# Minibinder variants against a DUF7665 domain-containing protein

The target is a DUF7665 domain-containing protein from Pseudomonadota, and the sequence used here may be a single domain of it. The binding site follows a helical stretch near the target's N-terminus and extends onto two neighbouring patches from later in the chain. A 73-residue minibinder covers this surface with its second and third helices.

Target sequence: MAAQVSPDELSLRADLASARFLSGQDRGRWRFNRLDWPFVFVGVFAPDGQEFVLRLDCKGFPTTAPTGGFWDLEGDCHLAAARWPSGGECMRLAFRPDWKNGHALYLPCDRESLVGHDAWPSQYPQLIWKPAKGISHYLEVVHDLLQGHDDVSAAA

Starting binder: MKELIRQSLEALRELEEFGANDPYELFAQQAKEAFSMALLSDSPKIRRIGLESLKEALKNAQAIVEWYKRQAQ

Computed backbone of the complex, before any changes:
């Protein structure tokens, strides 16, 4: 039976063509990789040009926030802990490879990480997920954190 | 452009009628951003991107409305 495309997938497909998403690509902040519903794969760029690919589970979009972590496209698996972006206290707190086995980022915009953090909506109102913010909100939060990424090749 | 505006307003009305509040909020934001680009940018390229973004957002909003109509049958 050919299933009709559900509203959560339709909402995400529209959002991947949104002005905000396309602007982020044009500005070099991220680039779309693929959509394998319910997973979307988007590379997000650090200042040194390194691309960190997110795999986000978008089931229930936009009512429920996405959840996901960094992905190894070549291996088609979760990115190894040693390869996660690092640098600065904020990045260290948010990009925790051992949190949910690397399947979720430690962020107020991530649906799995918000569970059990009842203070986060009041502490970080600008970061929490709201349906109207769209997928680009999650990407902007990650991109902003990546601006603190340490380039080990430039360490001297 | 007048026709895209009319169709967008109709899609919003229909989403609201079905109680599809979160798709409504997202589409409204997408349409607002795309419309702003299509009408206000000094760049013809950016205006075209805004127009195409609006058309795509509308297409998907209309498909969501049709999904709700089929559930109501």
């Amino acid at each position: 039976m050919a299933a009709q495309v559900s509203p959560d997938e339709l909402s995400l497909r529209a959002d991947l063509a949104s002005a905000r998403f396309l602007s982020g690509q044009d500005r070099g902040r991220w680039r779309f990789n693929r959509l394998d519903w319910p997973f979307v794969f988007v590379g997000v760029f650090a200042p040194d040009g390194q691309e960190f690919v997110l795999r986000l589970d978008c089931k229930g979009f936009p009512t429920t926030a996405p959840t996901g972590g960094f992905w190894d496209l070549e291996g088609d698996c979760h990115l190894a802990a040693a390869r996660w972006p690092s640098g600065g206290e904020c990045m260290r707190l948010a990009f925790r490879p051992d949190w949910k086995n690397g399947h979720a980022l430690y962020l107020p915009c991530d649906r799995e990480s918000l569970v059990g953090h009842d203070a986060w909506p009041s502490q970080y109102p600008q970061l929490i997920w709201k349906p109207a913010k769209g997928i680009s909100h999650y990407l902007e939060v990650v991109h902003d954190l990546l601006q603190g990424h340490d380039d080990v090749s430039a360490a001297a | 452009m007048k026709e895209l505006i009319r169709q967008s307003l109709e899609a919003l009305r229909e989403l609201e009628e079905f109680g599809a509040n979160d798709p409504y909020e997202l589409f409204a934001q997408q349409a607002k951003e795309a419309f702003s680009m299509a009408l206000l940018s000094d760049s013809p390229k950016i205006r075209r991107i805004g127009l195409e973004s609006l058309k795509e957002a509308l297409k998907n909003a209309q498909a969501i409305v049709e999904w709700y109509k089929r559930q109501a049958q």

All structures and binding effects described here come from computation, not from experiment. Each round applies one or more mutations to the parent, the best binder so far, and is judged against it.

## Helix 2 and the end of helix 3

Round 1, D22H+Q29Y+A63K, comes out far behind in the prediction. On helix 2, H22 keeps the aspartate's hydrogen bond to target T63 and its contact with P131, while Y29 rests on target A132, which the glutamine only grazes. On helix 3, K63 meets target L10 as the alanine does. The contacts do not explain the loss, although a charge beside that leucine is one possible cost.

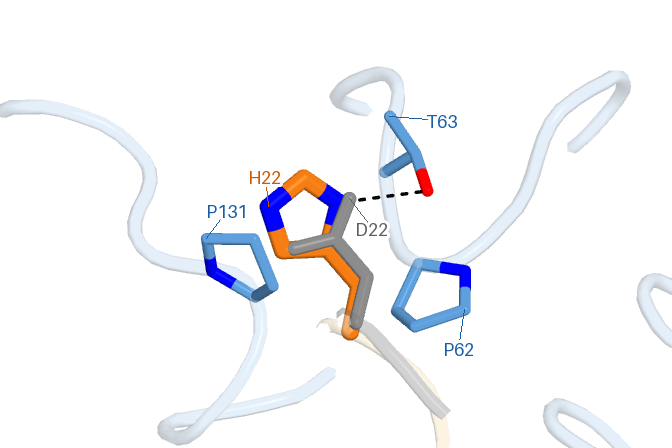
D22H near target P62, T63 and P131, with the old side chain in gray, the new one in orange and target residues in blue. Dashes in these pictures mark polar contacts in a single prediction; the text follows the consensus of the predictions, so the two can differ.

With L26F+Q30N+N60Q in round 2, the modelled interface deteriorates sharply. Binder F26 gives up target A132 for D15 and G134, and binder Q60 reaches target L10 as well as A14. Shortening binder Q30 to asparagine removes its hydrogen bond to target D15 and most of its contact with A14. That loss may matter, but the three effects cannot be separated here.

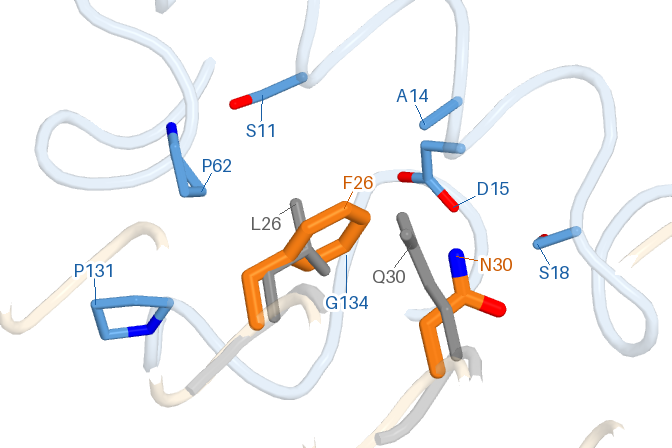
L26F+Q30N with target S11, A14, D15, S18, P62 and G134.

Round 3 tests R70Q alone, which is level with the parent by the score. Near the end of helix 3, the arginine only brushes target Q4, whereas the glutamine forms a hydrogen bond to it. A bond at the rim may gain little because water can satisfy the same groups. The starting binder remains the parent.

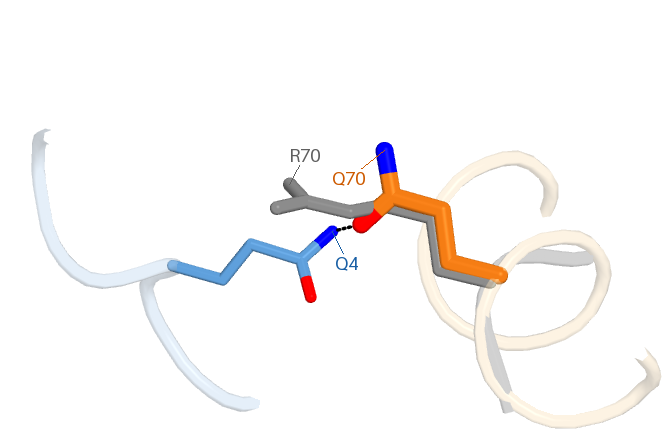
R70Q beside target Q4.

In round 4, P23I comes out ahead in the prediction and is carried forward. The proline on helix 2 hardly reaches target S11 and P62, while isoleucine settles against P62, although binder L26 loses its contact with target S11. The branched hydrocarbon probably makes a better partner for the target's proline ring. Replacing the binder's proline also frees the local backbone, which could contribute.

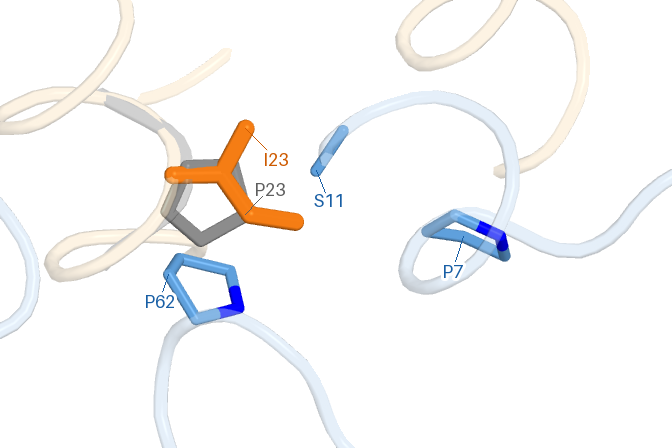
P23I with target P7, S11 and P62.

## Helix 3 along the target helix

Round 5 brings E25F+N60M+R70T, and the prediction is essentially unchanged. Binder M60 spans target L10, R13 and A14, where asparagine meets only A14. Binder F25 stays as marginal to target A132 as the glutamate, and T70 loses a faint contact with target Q4. The wider reach at position 60 either adds little or is offset by the other mutations.

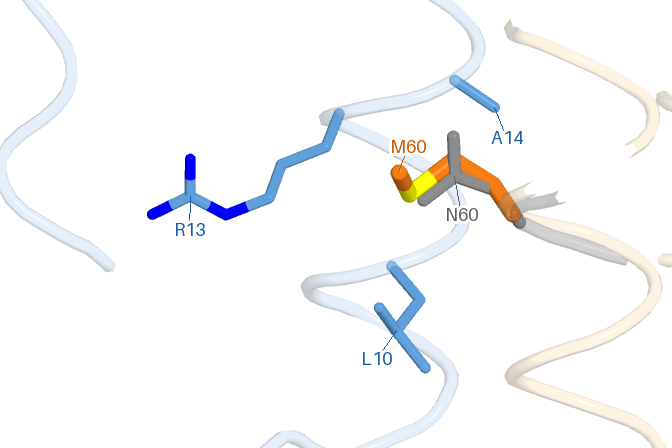
N60M with target L10, R13 and A14.

The round 6 variant, I23A+E56D+I64R, is far inferior by the score. Binder A23 largely withdraws from target P62, while D56 still lies against target A17. The parent's I64 sits on target P7, L10 and S11. Arginine there still touches P7 and L10, and adds a salt bridge to target D8 and hydrogen bonds to S11 and the P7 backbone. The smaller side chain at 23 and the charge at 64 are both plausible costs.

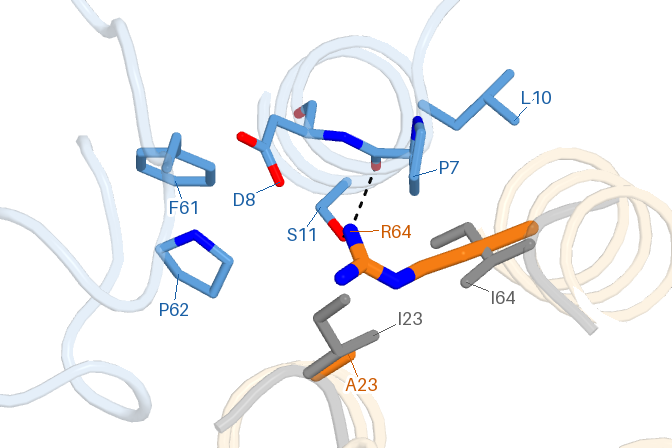
I64R+I23A with target P7, D8, L10, S11, F61 and P62.

Round 7 isolates I64R, which also falls far behind in the prediction. The arginine makes the same salt bridge and hydrogen bonds but leaves target L10. Binder Q30, A63 and W67 also lose their contacts with target A14, L10 and Q4, respectively. The proline and leucine under position 64 appear to need a compact nonpolar partner, and new polar bonds do not make up for its absence.

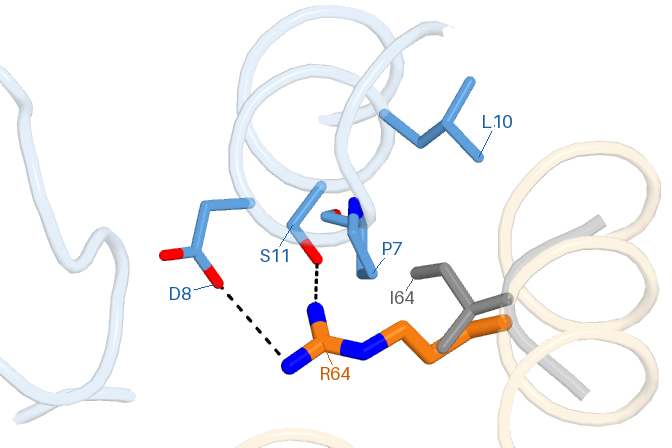
I64R with target P7, D8, L10 and S11.

L54A, in round 8, makes no appreciable difference to the score. Neither leucine nor alanine at this helix 3 position has a lasting contact with the target, which fits the neutral result. Neighbouring binder S53 gains a contact with target A19, to no evident benefit.

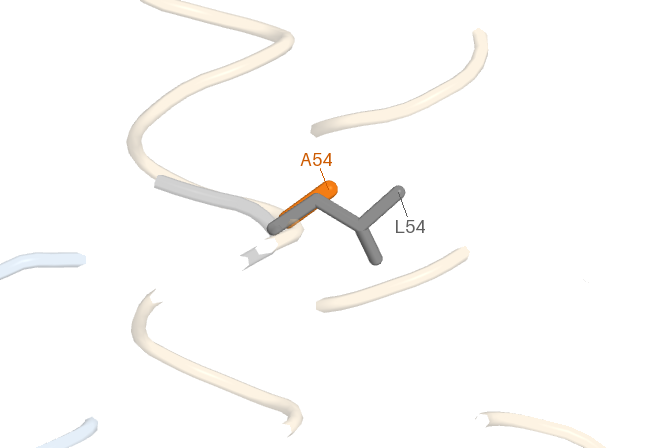
L54A on the binder, with no target residue close enough to be drawn.

In round 9, E33I+E56F+I64M makes the modelled interface deteriorate greatly. Binder position 33 remains almost out of reach of the target, and F56 rests on target A17 as the glutamate does. M64 keeps target L10 and S11 but loses P7, and elsewhere binder I23 comes off target P62. The result fits a need for isoleucine's shape at 64, though the methionine is not tested alone. The parent still carries only P23I.

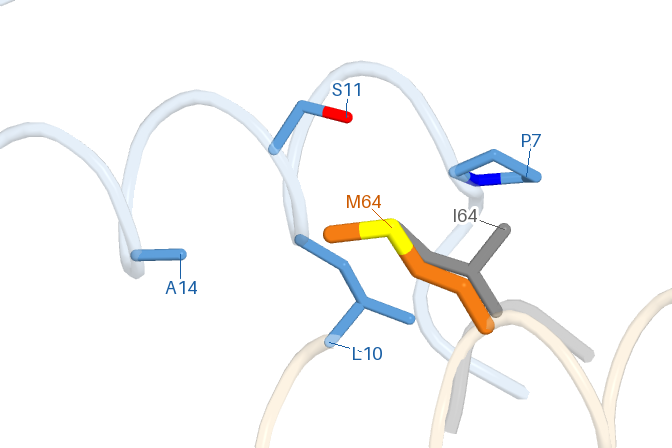
I64M with target P7, L10, S11 and A14.

## The centre of the interface

Round 10 combines L26F+N60Y+A72E and is superior by the score. Binder Y60 lies across target L10, R13 and A14, where asparagine reaches only A14. Binder F26 keeps target F61 and P62 and exchanges A132 for S11 and D15, while position 72 has no stable target contact before or after.

Nearby, binder F27 and Q29 settle on target A14 and A132, and binder Q30 shifts its hydrogen bond from target D15 to the A14 backbone. This round alone cannot assign the credit. All three mutations join P23I in the parent.

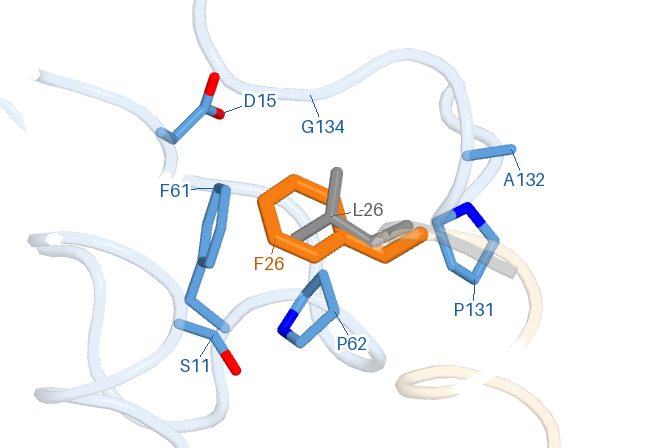
L26F with target S11, D15, F61, P62 and A132.

Round 11 applies the reversion Y60N, which comes out behind in the prediction. The asparagine retains target A14 but gives up L10 and R13. Tyrosine therefore contributes in this parent, probably because its broad ring covers both the leucine and the hydrocarbon stem of the arginine.

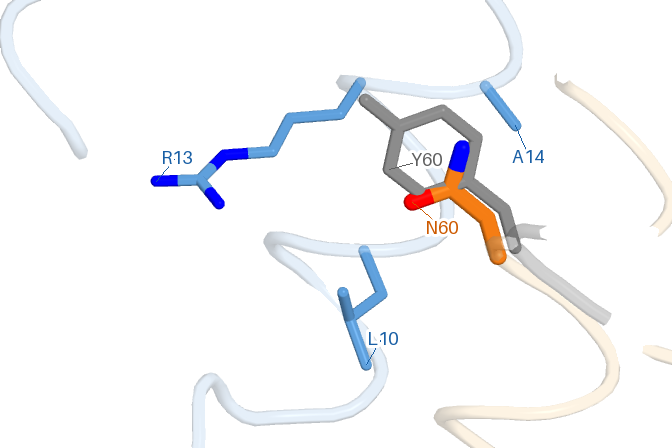
Y60N with target L10, R13 and A14.

The reversion F26L, in round 12, scores on a par with the parent. Leucine leaves target S11 and D15 and returns to A132. Binder Q30 bonds to target D15 again, and binder F27 and Q29 lose their recent contacts. The two arrangements seem comparable, perhaps because both put a hydrophobic side chain on target F61 and P62. The parent keeps F26.

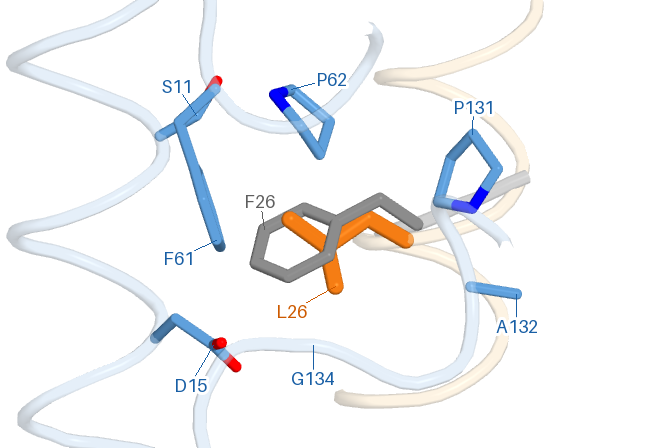
F26L with target S11, D15, F61, P62 and A132.

Round 13, F26L+Q30L+Y60N, draws level in the prediction. Binder L26 again meets target A132, and L30 replaces the hydrogen bond to target A14 with nonpolar contact. N60 loses target R13 but this time holds L10, and binder E33 gains a salt bridge to target R20. Since Y60N alone is unfavourable, these adjustments may compensate for it, suggesting that the tyrosine's value depends on its surroundings.

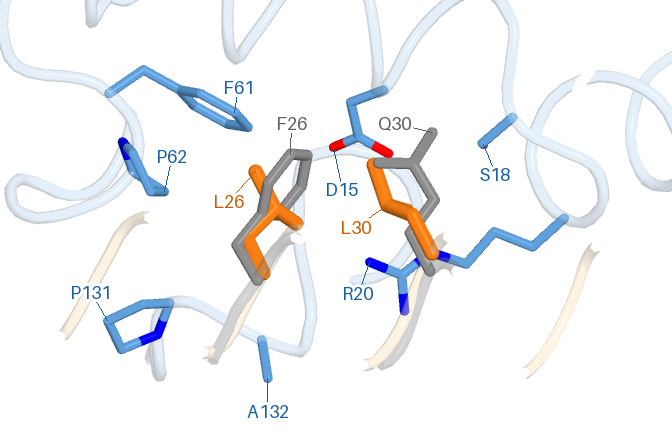
F26L+Q30L with target D15, S18, R20, F61, P62 and A132.

## Along both binding helices

With M37Y+I46L+W67Y in round 14, the modelled interface neither improves nor deteriorates appreciably. Binder Y37 keeps the methionine's contact with target A19 and adds a hydrogen bond to S23, while position 46 stays at the fringe near target D26. Y67 covers target Q4 and P7 like the tryptophan and also reaches S6. The added contacts at both ends of the site bring no net gain.

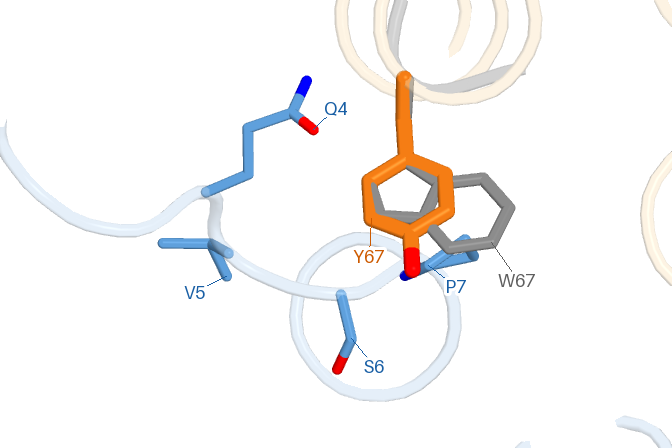
W67Y with target Q4, V5, S6 and P7.

Q29D+K45N+I64Y, in round 15, is far inferior by the score. Binder D29 gains a salt bridge to target R20, while N45 trades the lysine's salt bridge to target D26 for a hydrogen bond. Y64 touches target P7 but not L10, and binder W67 and R70 both come away from target Q4. A ring may be too bulky at 64, although the altered charges could share the blame.

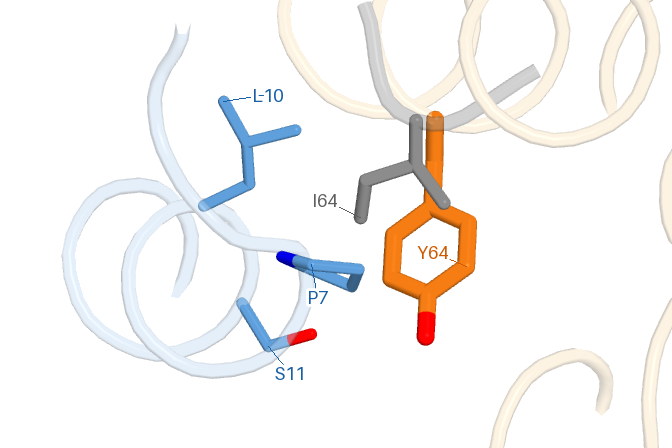
I64Y with target P7, L10 and S11.

Round 16 tests Q30L alone, and the score holds steady. The glutamine's hydrogen bond to the target A14 backbone disappears, and leucine instead lies against A14, S18 and R20. As in round 13, binder E33 forms a salt bridge with target R20. These new contacts seem to be a fair exchange for the bond, and Q30 stays in the parent.

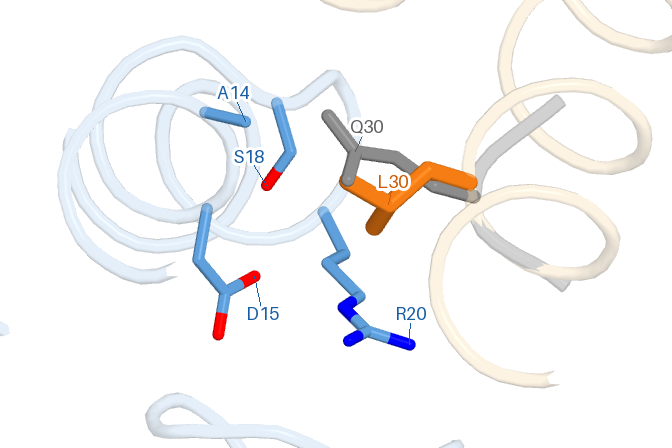
Q30L with target A14, D15, S18 and R20.

In round 17, A63L comes out neither ahead nor behind in the prediction. Both side chains touch target L10, so the larger one finds no new partner. Binder W67 and R70 lose target Q4, and binder Q30 loses its hydrogen bond to the target backbone. Position 63 apparently has room for more hydrocarbon but gains nothing from it.

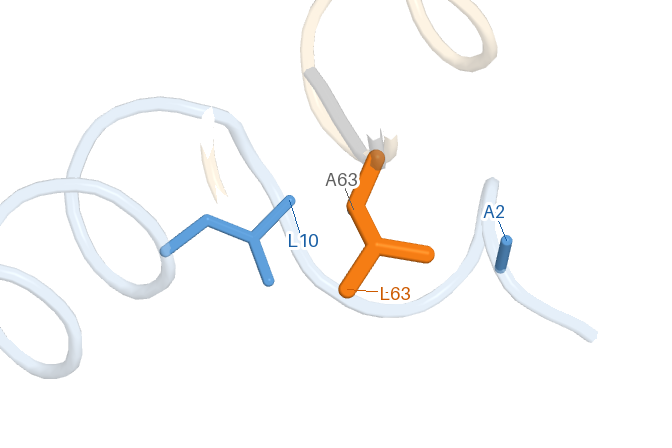
A63L with target A2 and L10.

Q29M in round 18 leaves the prediction about where it was. Methionine rests on target A132 just as glutamine does, suggesting that this edge contact accepts either a polar or a nonpolar side chain of similar length.

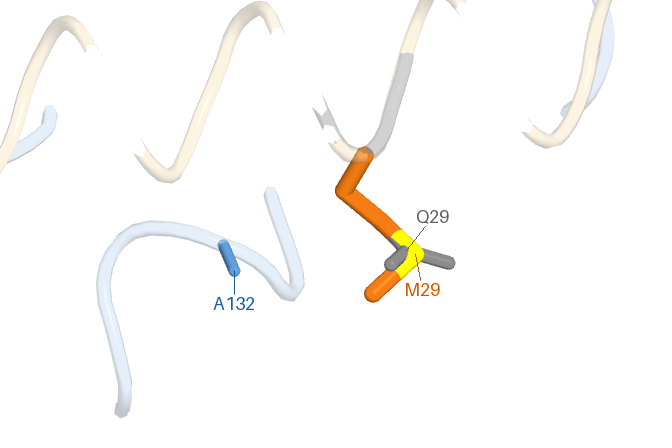
Q29M beside target A132.

Round 19 introduces Y60Q+W67Y+R70Q, and the modelled interface deteriorates. Binder Q60 keeps target L10 and A14 but loses R13, Y67 adds target S6, and Q70 forms a hydrogen bond to target Q4. W67Y and R70Q each appear in earlier neutral variants, so removal of the ring at 60 is the likeliest cause, though it is not isolated here.

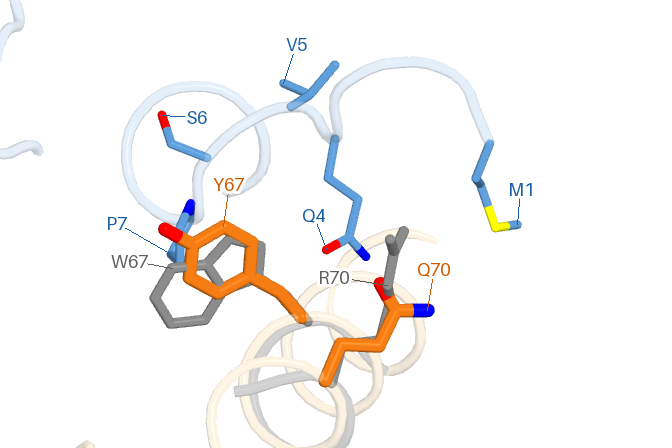
W67Y+R70Q with target M1, Q4, V5, S6 and P7.

## The whole interface

The best design overall is the round 10 variant, which carries P23I+L26F+N60Y+A72E and comes out far ahead of the starting binder in the prediction.

Final binder: MKELIRQSLEALRELEEFGANDIYEFFAQQAKEAFSMALLSDSPKIRRIGLESLKEALKYAQAIVEWYKRQEQ

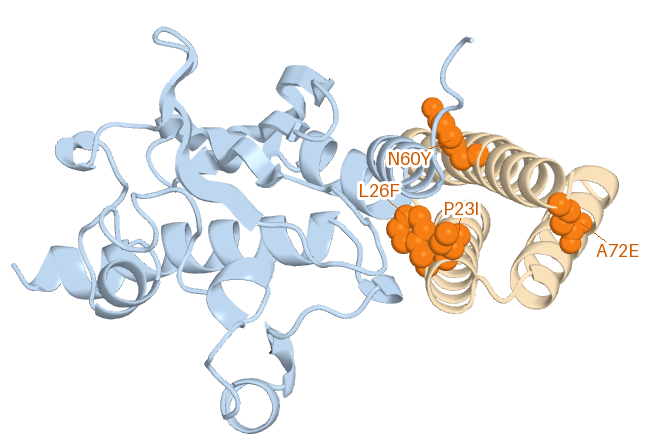
The final complex, with the target in pale blue, the binder in pale orange and side chains that differ from the start as orange spheres.

The predictions favor a binder that lays well-fitted hydrophobic side chains on the target's helix and adjacent loop. Single mutations support three positions: isoleucine at 64 against target P7 and L10, tyrosine at 60 across target L10, R13 and A14, and isoleucine at 23 on target P62. The preference at 60 depends on context, since methionine reaches the same residues in a variant with no net gain, and one combination tolerates asparagine.

Around these positions, the predictions allow more choice. Binder position 26 takes leucine or phenylalanine against target F61 and P62. Position 29 takes glutamine or methionine, 30 takes glutamine or leucine, and 63 takes alanine or leucine. The best design also keeps D22 bonded to target T63 and K45 paired with target D26. Each is changed only within an unfavourable combination, so their individual worth is uncertain.

The predictions argue most strongly against disturbing binder I64: arginine alone is very costly, and the combinations containing methionine or tyrosine there also fall far behind. They give no reason to enlarge rim residues or add polar bonds for their own sake, least of all at the expense of nonpolar cover over target P7, L10 and P62.